# Mutating a minibinder against a GAF domain-containing protein

The target is a GAF domain-containing protein from Hyphomicrobiales.

Target sequence, possibly one domain of the protein: MSEMSPHTAPVAQDPELVARIEAILNTLLDATGASRGTFRADDPARGWQADTPCAEVLRHDAPTMMNDASVNHRAAATIQWIIRTGEILKQEDLTKVEADPPWQLIQIFKAKSQMVGPVYKGDWVYGWVSAHDVTGPRPWTDADETAMKQAMAEVGALVL

Starting minibinder: MLDEYDFLVSFIYDGIAYFVMEKDGEYYLFYTPDVAGSNEDSVRVAALTDEEAEELVEAHAQQ

All structures and outcomes described here are predicted by a model rather than measured, and real binding may differ.

## A17S

Judge the A17S design: does predicted binding drop? Yes, it drops. Binder Ala17 lies in the second strand, and serine adds a hydroxyl to its small side chain. Neither design can be placed reliably on the target, so contacts cannot explain the loss. The starting design remains the running best.

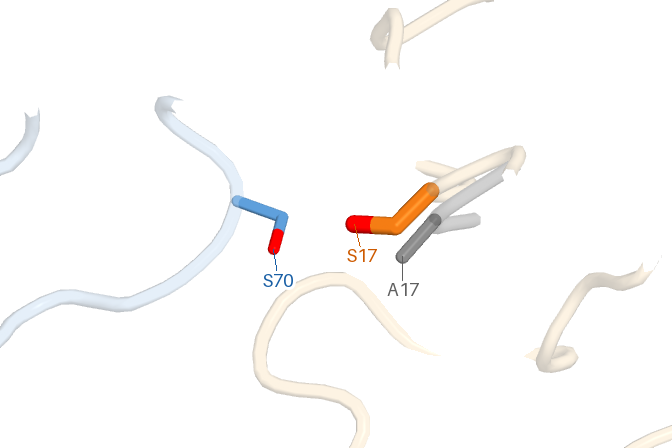
A17S is shown with target Ser70, with the old side chain in gray, the new one in orange and the target in blue. Throughout, dashed lines are the polar contacts of just the one model drawn; the text counts only contacts that most of the models share.

## Q62N

How should Q62N rank against the running best in predicted binding? About level. The mutation shortens an amide side chain in the binder's helix, and the binding arrangement is uncertain both before and after. Gln62 stays.

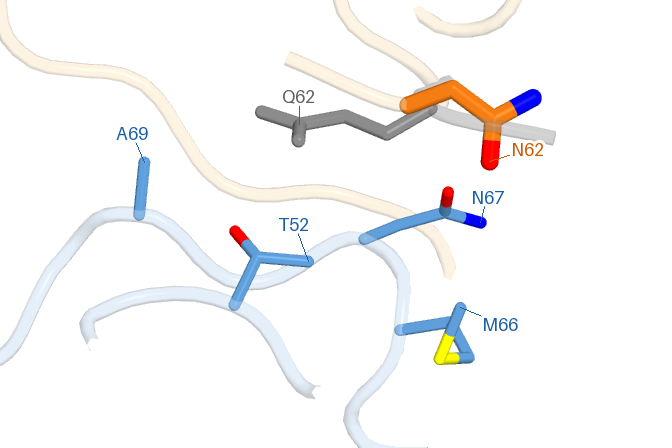
Q62N is shown with target Thr52, Met66, Asn67 and Ala69.

## F7H

Does F7H leave binding unchanged? No, predicted binding goes down. Histidine puts a smaller, more polar ring in the binder's first strand. The position may prefer a hydrophobic group, though neither design has dependable contacts to show it. Phe7 stays.

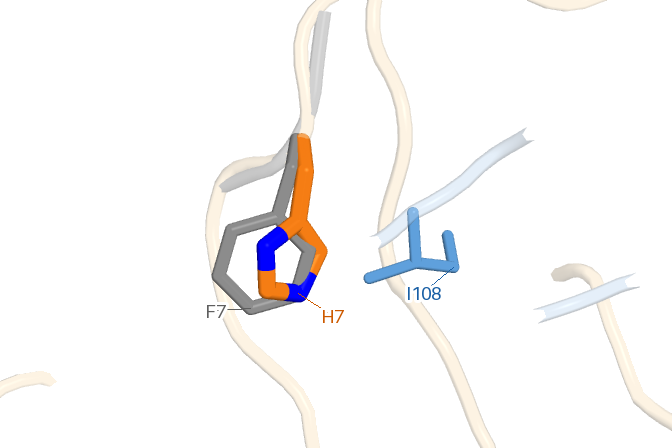
F7H is shown with target Ile108, with the old binder laid onto the new pose.

## I12R

Say we put I12R into the binder: gain, loss, or no real change in binding? A predicted gain. With arginine at this first-strand position, the model now places the binder with confidence. Binder Arg12 forms a salt bridge with target Asp51, hydrogen-bonds to the backbone of target Ala69, and rests against target Ser70 and Asn72.

Isoleucine's side chain offers neither a charge nor hydrogen-bond donors. Arginine carries both on a long arm, which plausibly helps fix the binder's orientation. This design becomes the running best.

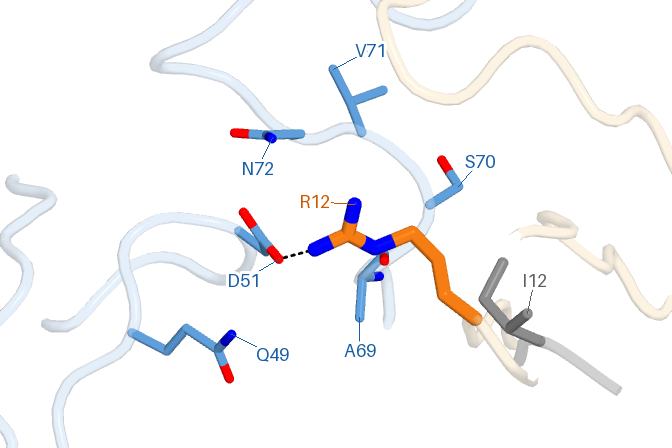
I12R is shown with target Gln49, Asp51, Ala69, Ser70, Val71 and Asn72.

## L2Q and D34G

Could you tell me whether L2Q with D34G improves affinity? No, predicted affinity drops sharply. Both positions lie in binder loops, where Leu2 sits against target Trp103 and Ile108 and Asp34 only grazes that tryptophan. With the mutations, the model loses confidence in the complex.

Glutamine may be too polar for this hydrophobic patch, and glycine may loosen its loop, but their effects cannot be separated. Neither is kept.

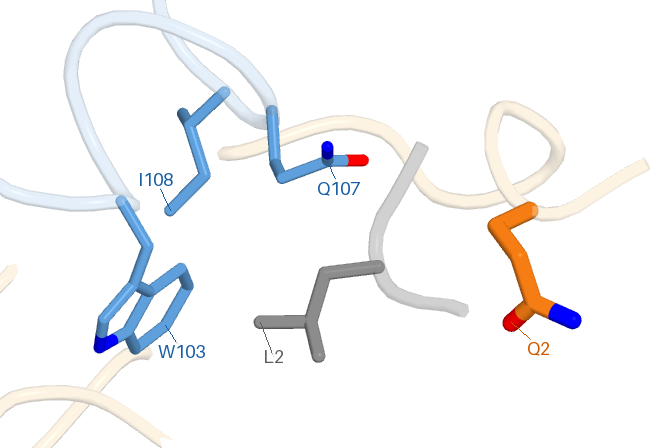
L2Q is shown with target Trp103, Gln107 and Ile108, with the variant laid onto the earlier design's pose.

## V9I and R12N

Is V9I with R12N positive, negative, or null for affinity? Negative, by the prediction. In the binder's first strand, position 9 brushes target Asn67 as either valine or isoleucine. Binder Asn12, however, loses arginine's salt bridge, hydrogen bond and packing, leaving only a faint contact with target Ala69.

The short, neutral asparagine is the likelier cause, although the two mutations come together. Both are discarded.

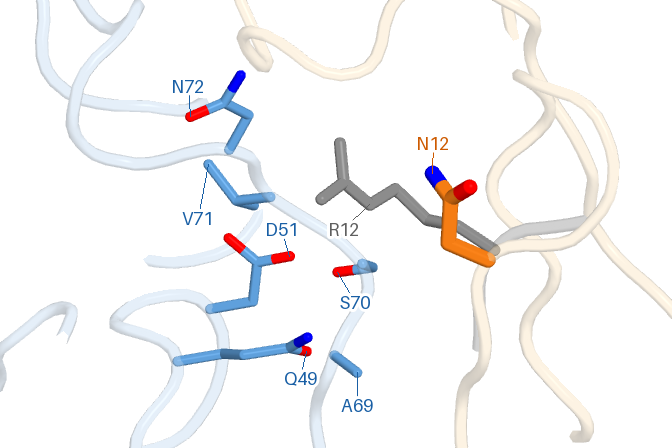
R12N is shown with target Gln49, Asp51, Ala69, Ser70, Val71 and Asn72.

## A17S on the I12R background

Judge A17S now that the binder carries Arg12: does predicted binding drop? Yes, it drops. The methyl group of binder Ala17 nestles against target Ser70, whereas the serine design has no reliable placement. A hydroxyl may be awkward to accommodate at this contact, since burying it means giving up its bonds to water. Ala17 stays.

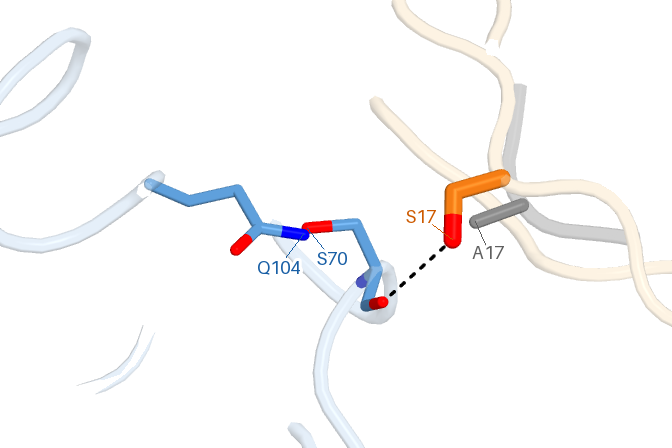
A17S is shown with target Ser70 and Gln104.

## L8E and S10P

Where should L8E with S10P rank against the running best? Far below it in predicted binding. Both first-strand residues, Leu8 and Ser10, use their backbones to hydrogen-bond with target Asn67. Binder Ser10 also bonds to target Asp68 and the backbones of target Ala69 and Ser70. The new design has no dependable binding arrangement.

Proline lacks both serine's hydroxyl and a backbone NH, and it tends to distort strands. That could explain the loss, though the charge added at position 8 may contribute. Neither mutation is kept.

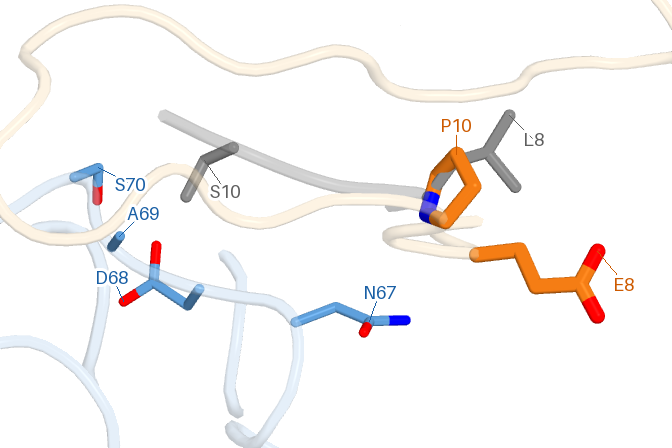
S10P and L8E are shown with target Asn67, Asp68, Ala69 and Ser70, with the variant laid onto the earlier design's pose.

## F11Y

Does F11Y leave binding as it is? No, modelled binding goes down. Binder Phe11, in the first strand, makes only glancing contact with target Ala69, yet adding a hydroxyl to its ring leaves the whole placement uncertain. So slight a contact does not explain the result. Phe11 stays.

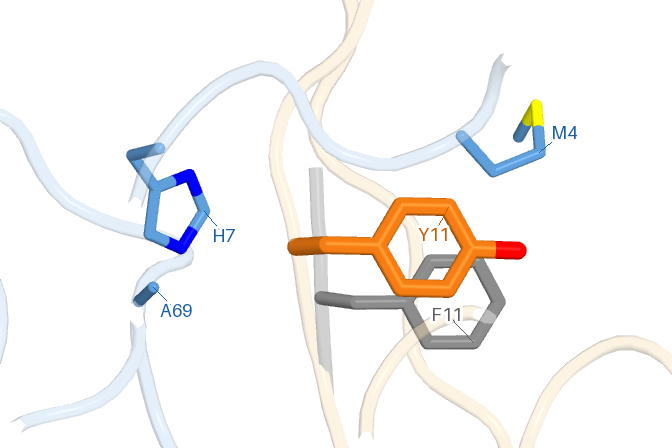
F11Y is shown with target Met4, His7 and Ala69.

## L8I

Suppose the binder carries L8I: gain, loss, or no real change in binding? No real change is predicted. Binder position 8 hydrogen-bonds to target Asn67 through its backbone, and isoleucine preserves that bond. A swap between similar hydrophobic side chains presumably matters little when the main chain makes the contact. The running best keeps Leu8.

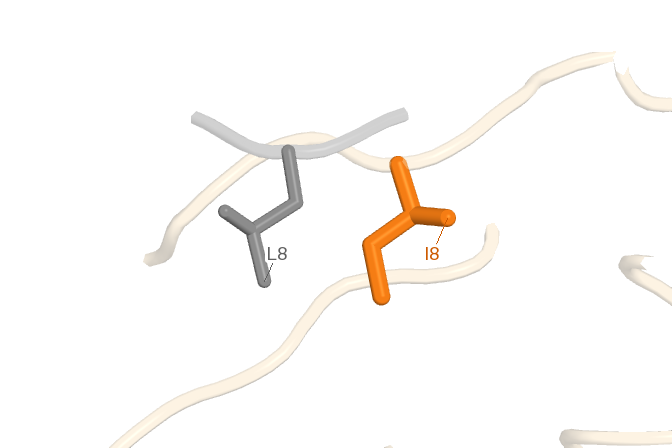
L8I is shown with no target residue close enough to be drawn.

## F19L

Can you say whether F19L improves affinity for the target? Yes, predicted affinity improves greatly. Binder Phe19, in the second strand, contacts target Ser70, Trp103, Gln104 and Ile108. Leu19 retains only the contact with Ser70.

Shedding contacts does not by itself explain a gain. One possibility is that the bulky ring crowds the target near Trp103 and Ile108, while leucine stays hydrophobic and lets the rest of the binder settle better. F19L joins I12R in the running best.

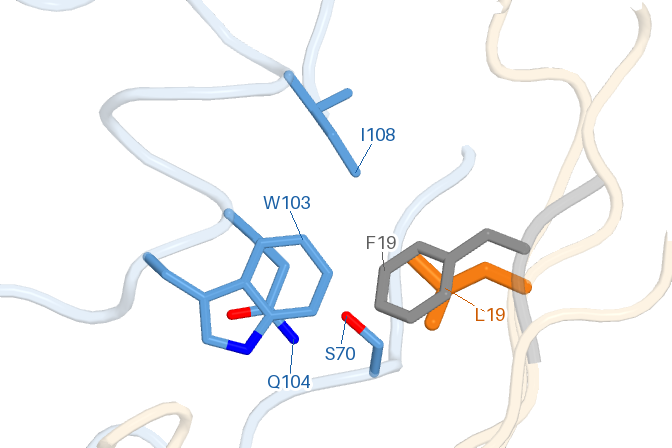
F19L is shown with target Ser70, Trp103, Gln104 and Ile108.

## L2F and R12K

How would you rate L2F with R12K for affinity: positive, negative, or null? Strongly negative, the model predicts. Binder Phe2 keeps leucine's contact with target Trp103 and adds target Gln107. Binder Lys12 retains the salt bridge to target Asp51 and the contact with Ser70, but no longer bonds to the target's Ala69 backbone or leans on its Asn72.

The binder also shifts, and one of its loops loses hold. The backbone hydrogen bonds from binder Val35 to target Asn72 and from binder Gly37 to target Trp103 disappear, as does the packing of binder Ala36 against target Ala75. Either lysine's narrower hydrogen-bonding reach or phenylalanine's bulk could be responsible. Keeping the salt bridge is evidently not enough, and both mutations are dropped.

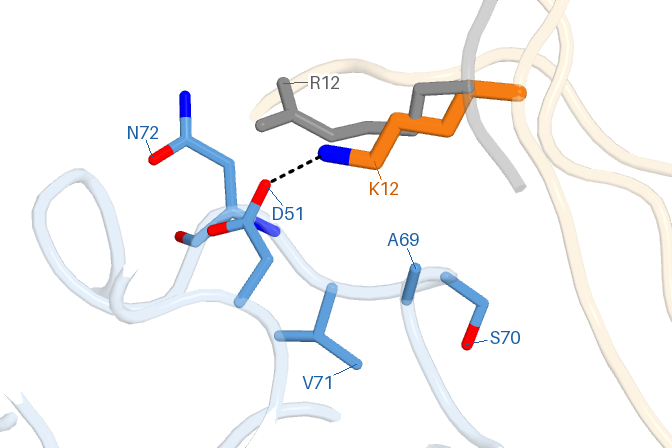
R12K is shown with target Asp51, Ala69, Ser70, Val71 and Asn72.

## V9F and Q62R

Judge the design with V9F and Q62R: does predicted binding drop? No, it climbs. Binder Phe9 only skims target Asn67, as valine does. In the binder's helix, Gln62 lies against target Thr52 and Met66 and makes a backbone hydrogen bond to target Asn67, whereas Arg62 has no consistent target contact.

These contacts do not account for the gain, and neither mutation can be credited alone. Both enter the running best.

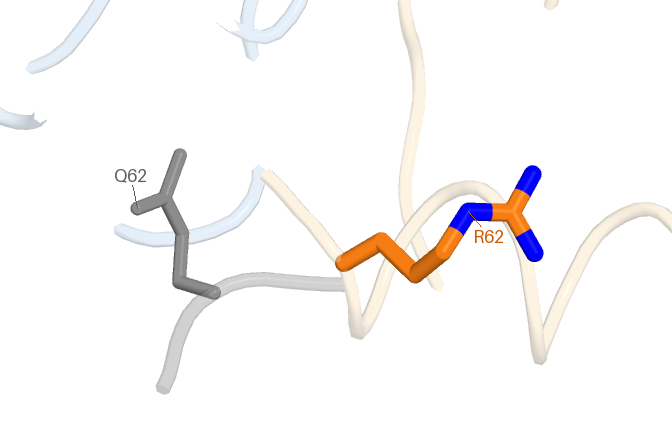
Q62R is shown with the old binder laid onto the new pose and no target residue close enough to be drawn.

## F7M and A17Y

How should F7M with A17Y rank against the running best? Far below it in computed binding. Binder Phe7 fits against target Asn67, Asp68, Ile108 and Phe109, while binder Ala17 meets target Ser70. With both replaced, the model cannot place the binder confidently.

Flexible methionine may fill the site less well than a flat ring, and tyrosine may be too large for alanine's space. Either or both could cause the loss, and neither is kept.

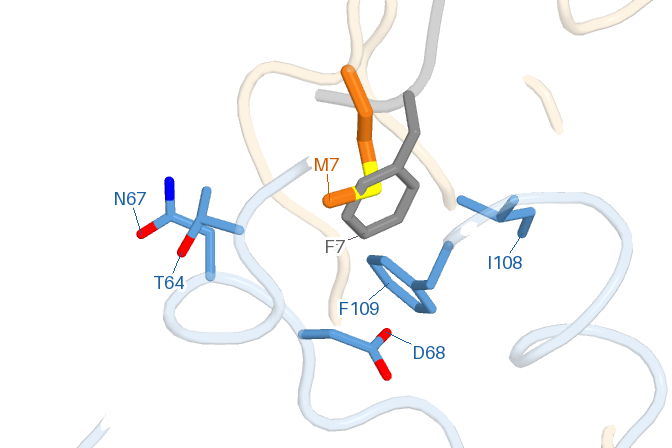
F7M is shown with target Thr64, Asn67, Asp68, Ile108 and Phe109.

## A17S on the V9F, I12R, F19L and Q62R background

Does A17S leave binding unchanged in this setting? No, predicted binding falls steeply. Binder Ser17 keeps alanine's contact with target Ser70 and adds a hydrogen bond to that residue's backbone. But the binder shifts: its Leu19 now reaches target Ile108, while its Val35 and Gly37 lose their backbone bonds to target Asn72 and Trp103.

The new hydrogen bond appears to come at the expense of a better overall fit. Serine fares worse than alanine on each background tried, and Ala17 stays.

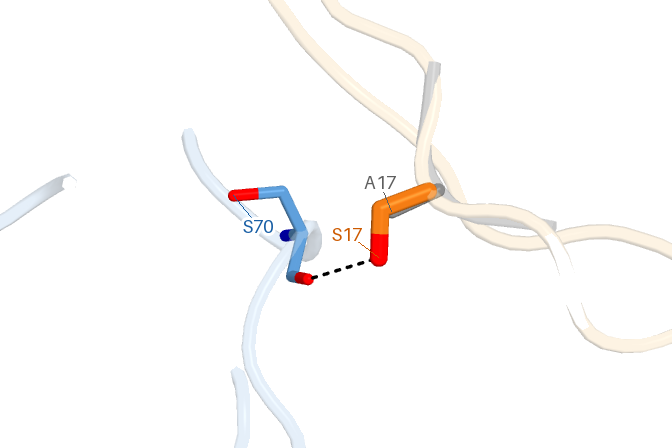
A17S is shown with target Ser70.

## E40V

Say we introduce E40V: gain, loss, or no real change in binding? A predicted loss. Glu40, in a binder loop, lies along target Trp103 and Gln107, and the shorter, branched valine reaches only Trp103. The backbone bonds from binder Val35 and Gly37 to the target are also lost.

Glutamate's length or polarity may help hold this loop in a shape that lets its backbone meet the target. Glu40 stays.

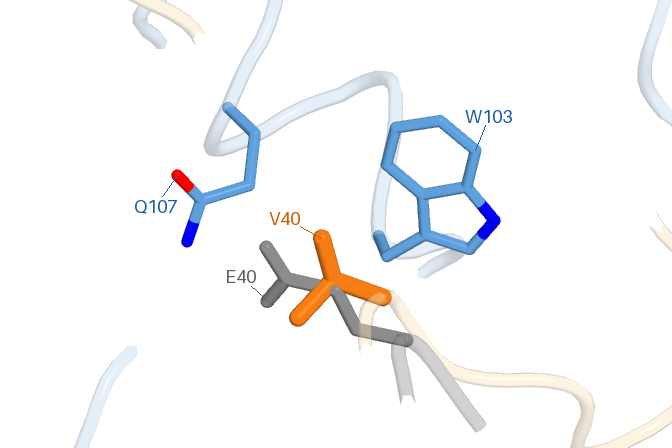
E40V is shown with target Trp103 and Gln107.

## T32D

Would you tell me whether T32D improves affinity? No, expected affinity drops a long way. Binder Thr32, in the third strand, has no persistent contact with the target, yet aspartate here leaves the complex uncertain.

Direct contacts offer no explanation. Aspartate suits strands less well than threonine and adds a charge, so it may disturb the binder's sheet or the loop that follows. Thr32 stays.

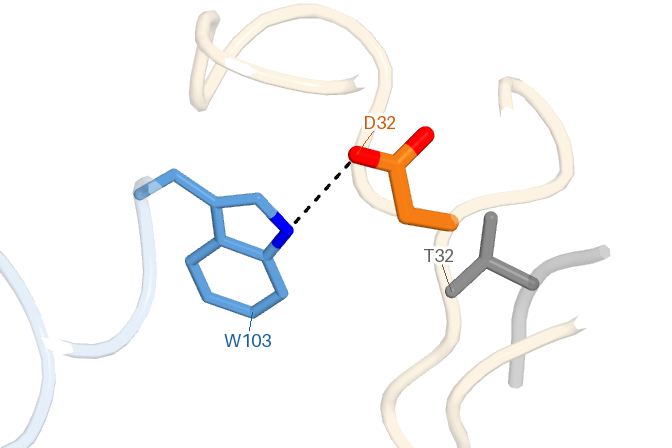
T32D is shown with target Trp103.

## The design with V9F, I12R, F19L and Q62R

The best design overall carries these four mutations. Its predicted binding is far better than that of the starting design, and its interface is modelled with confidence.

Final sequence: MLDEYDFLFSFRYDGIAYLVMEKDGEYYLFYTPDVAGSNEDSVRVAALTDEEAEELVEAHARQ

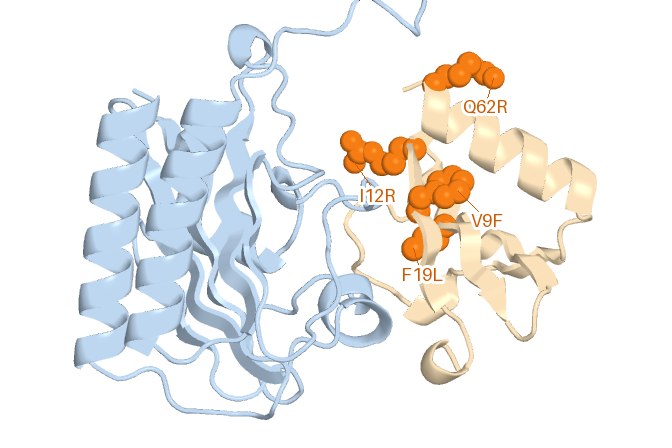
The whole final complex is shown with the target in pale blue, the binder in pale orange and the side chains that differ from the start as orange spheres.

## What this target wants from a binder

The predictions favor a first strand that hydrogen-bonds along the target loop running from Asn67 to Asn72. Binder Leu8 contributes through its backbone and tolerates isoleucine, while Ser10 uses both its backbone and its hydroxyl. At binder position 12, arginine is favored, pairing with target Asp51 while resting on target Ser70 and Asn72. Designs carrying asparagine or lysine there do worse, though each has a second mutation.

Opposite target Ser70, the predictions favor nonpolar side chains of modest size: alanine at binder position 17, and leucine over phenylalanine at 19. Phenylalanine does appear to suit binder position 7, beside target Ile108 and Phe109.

Target Trp103 is another center of contact, met by binder Leu2, Glu40 and Val43, and binder Asp3 forms a salt bridge with target Lys110. The binder loop from Val35 to Gly37 adds backbone bonds to target Asn72 and Trp103. Asp3, Val43 and these three loop residues are never mutated, so their side-chain preferences remain open.

The predictions argue against serine at binder position 17, histidine at 7, tyrosine at 11, aspartate at 32 and valine at 40, and probably proline at 10. More broadly, they favor preserving the binder's backbone hydrogen bonds to the target over gaining a local contact that shifts the whole binder.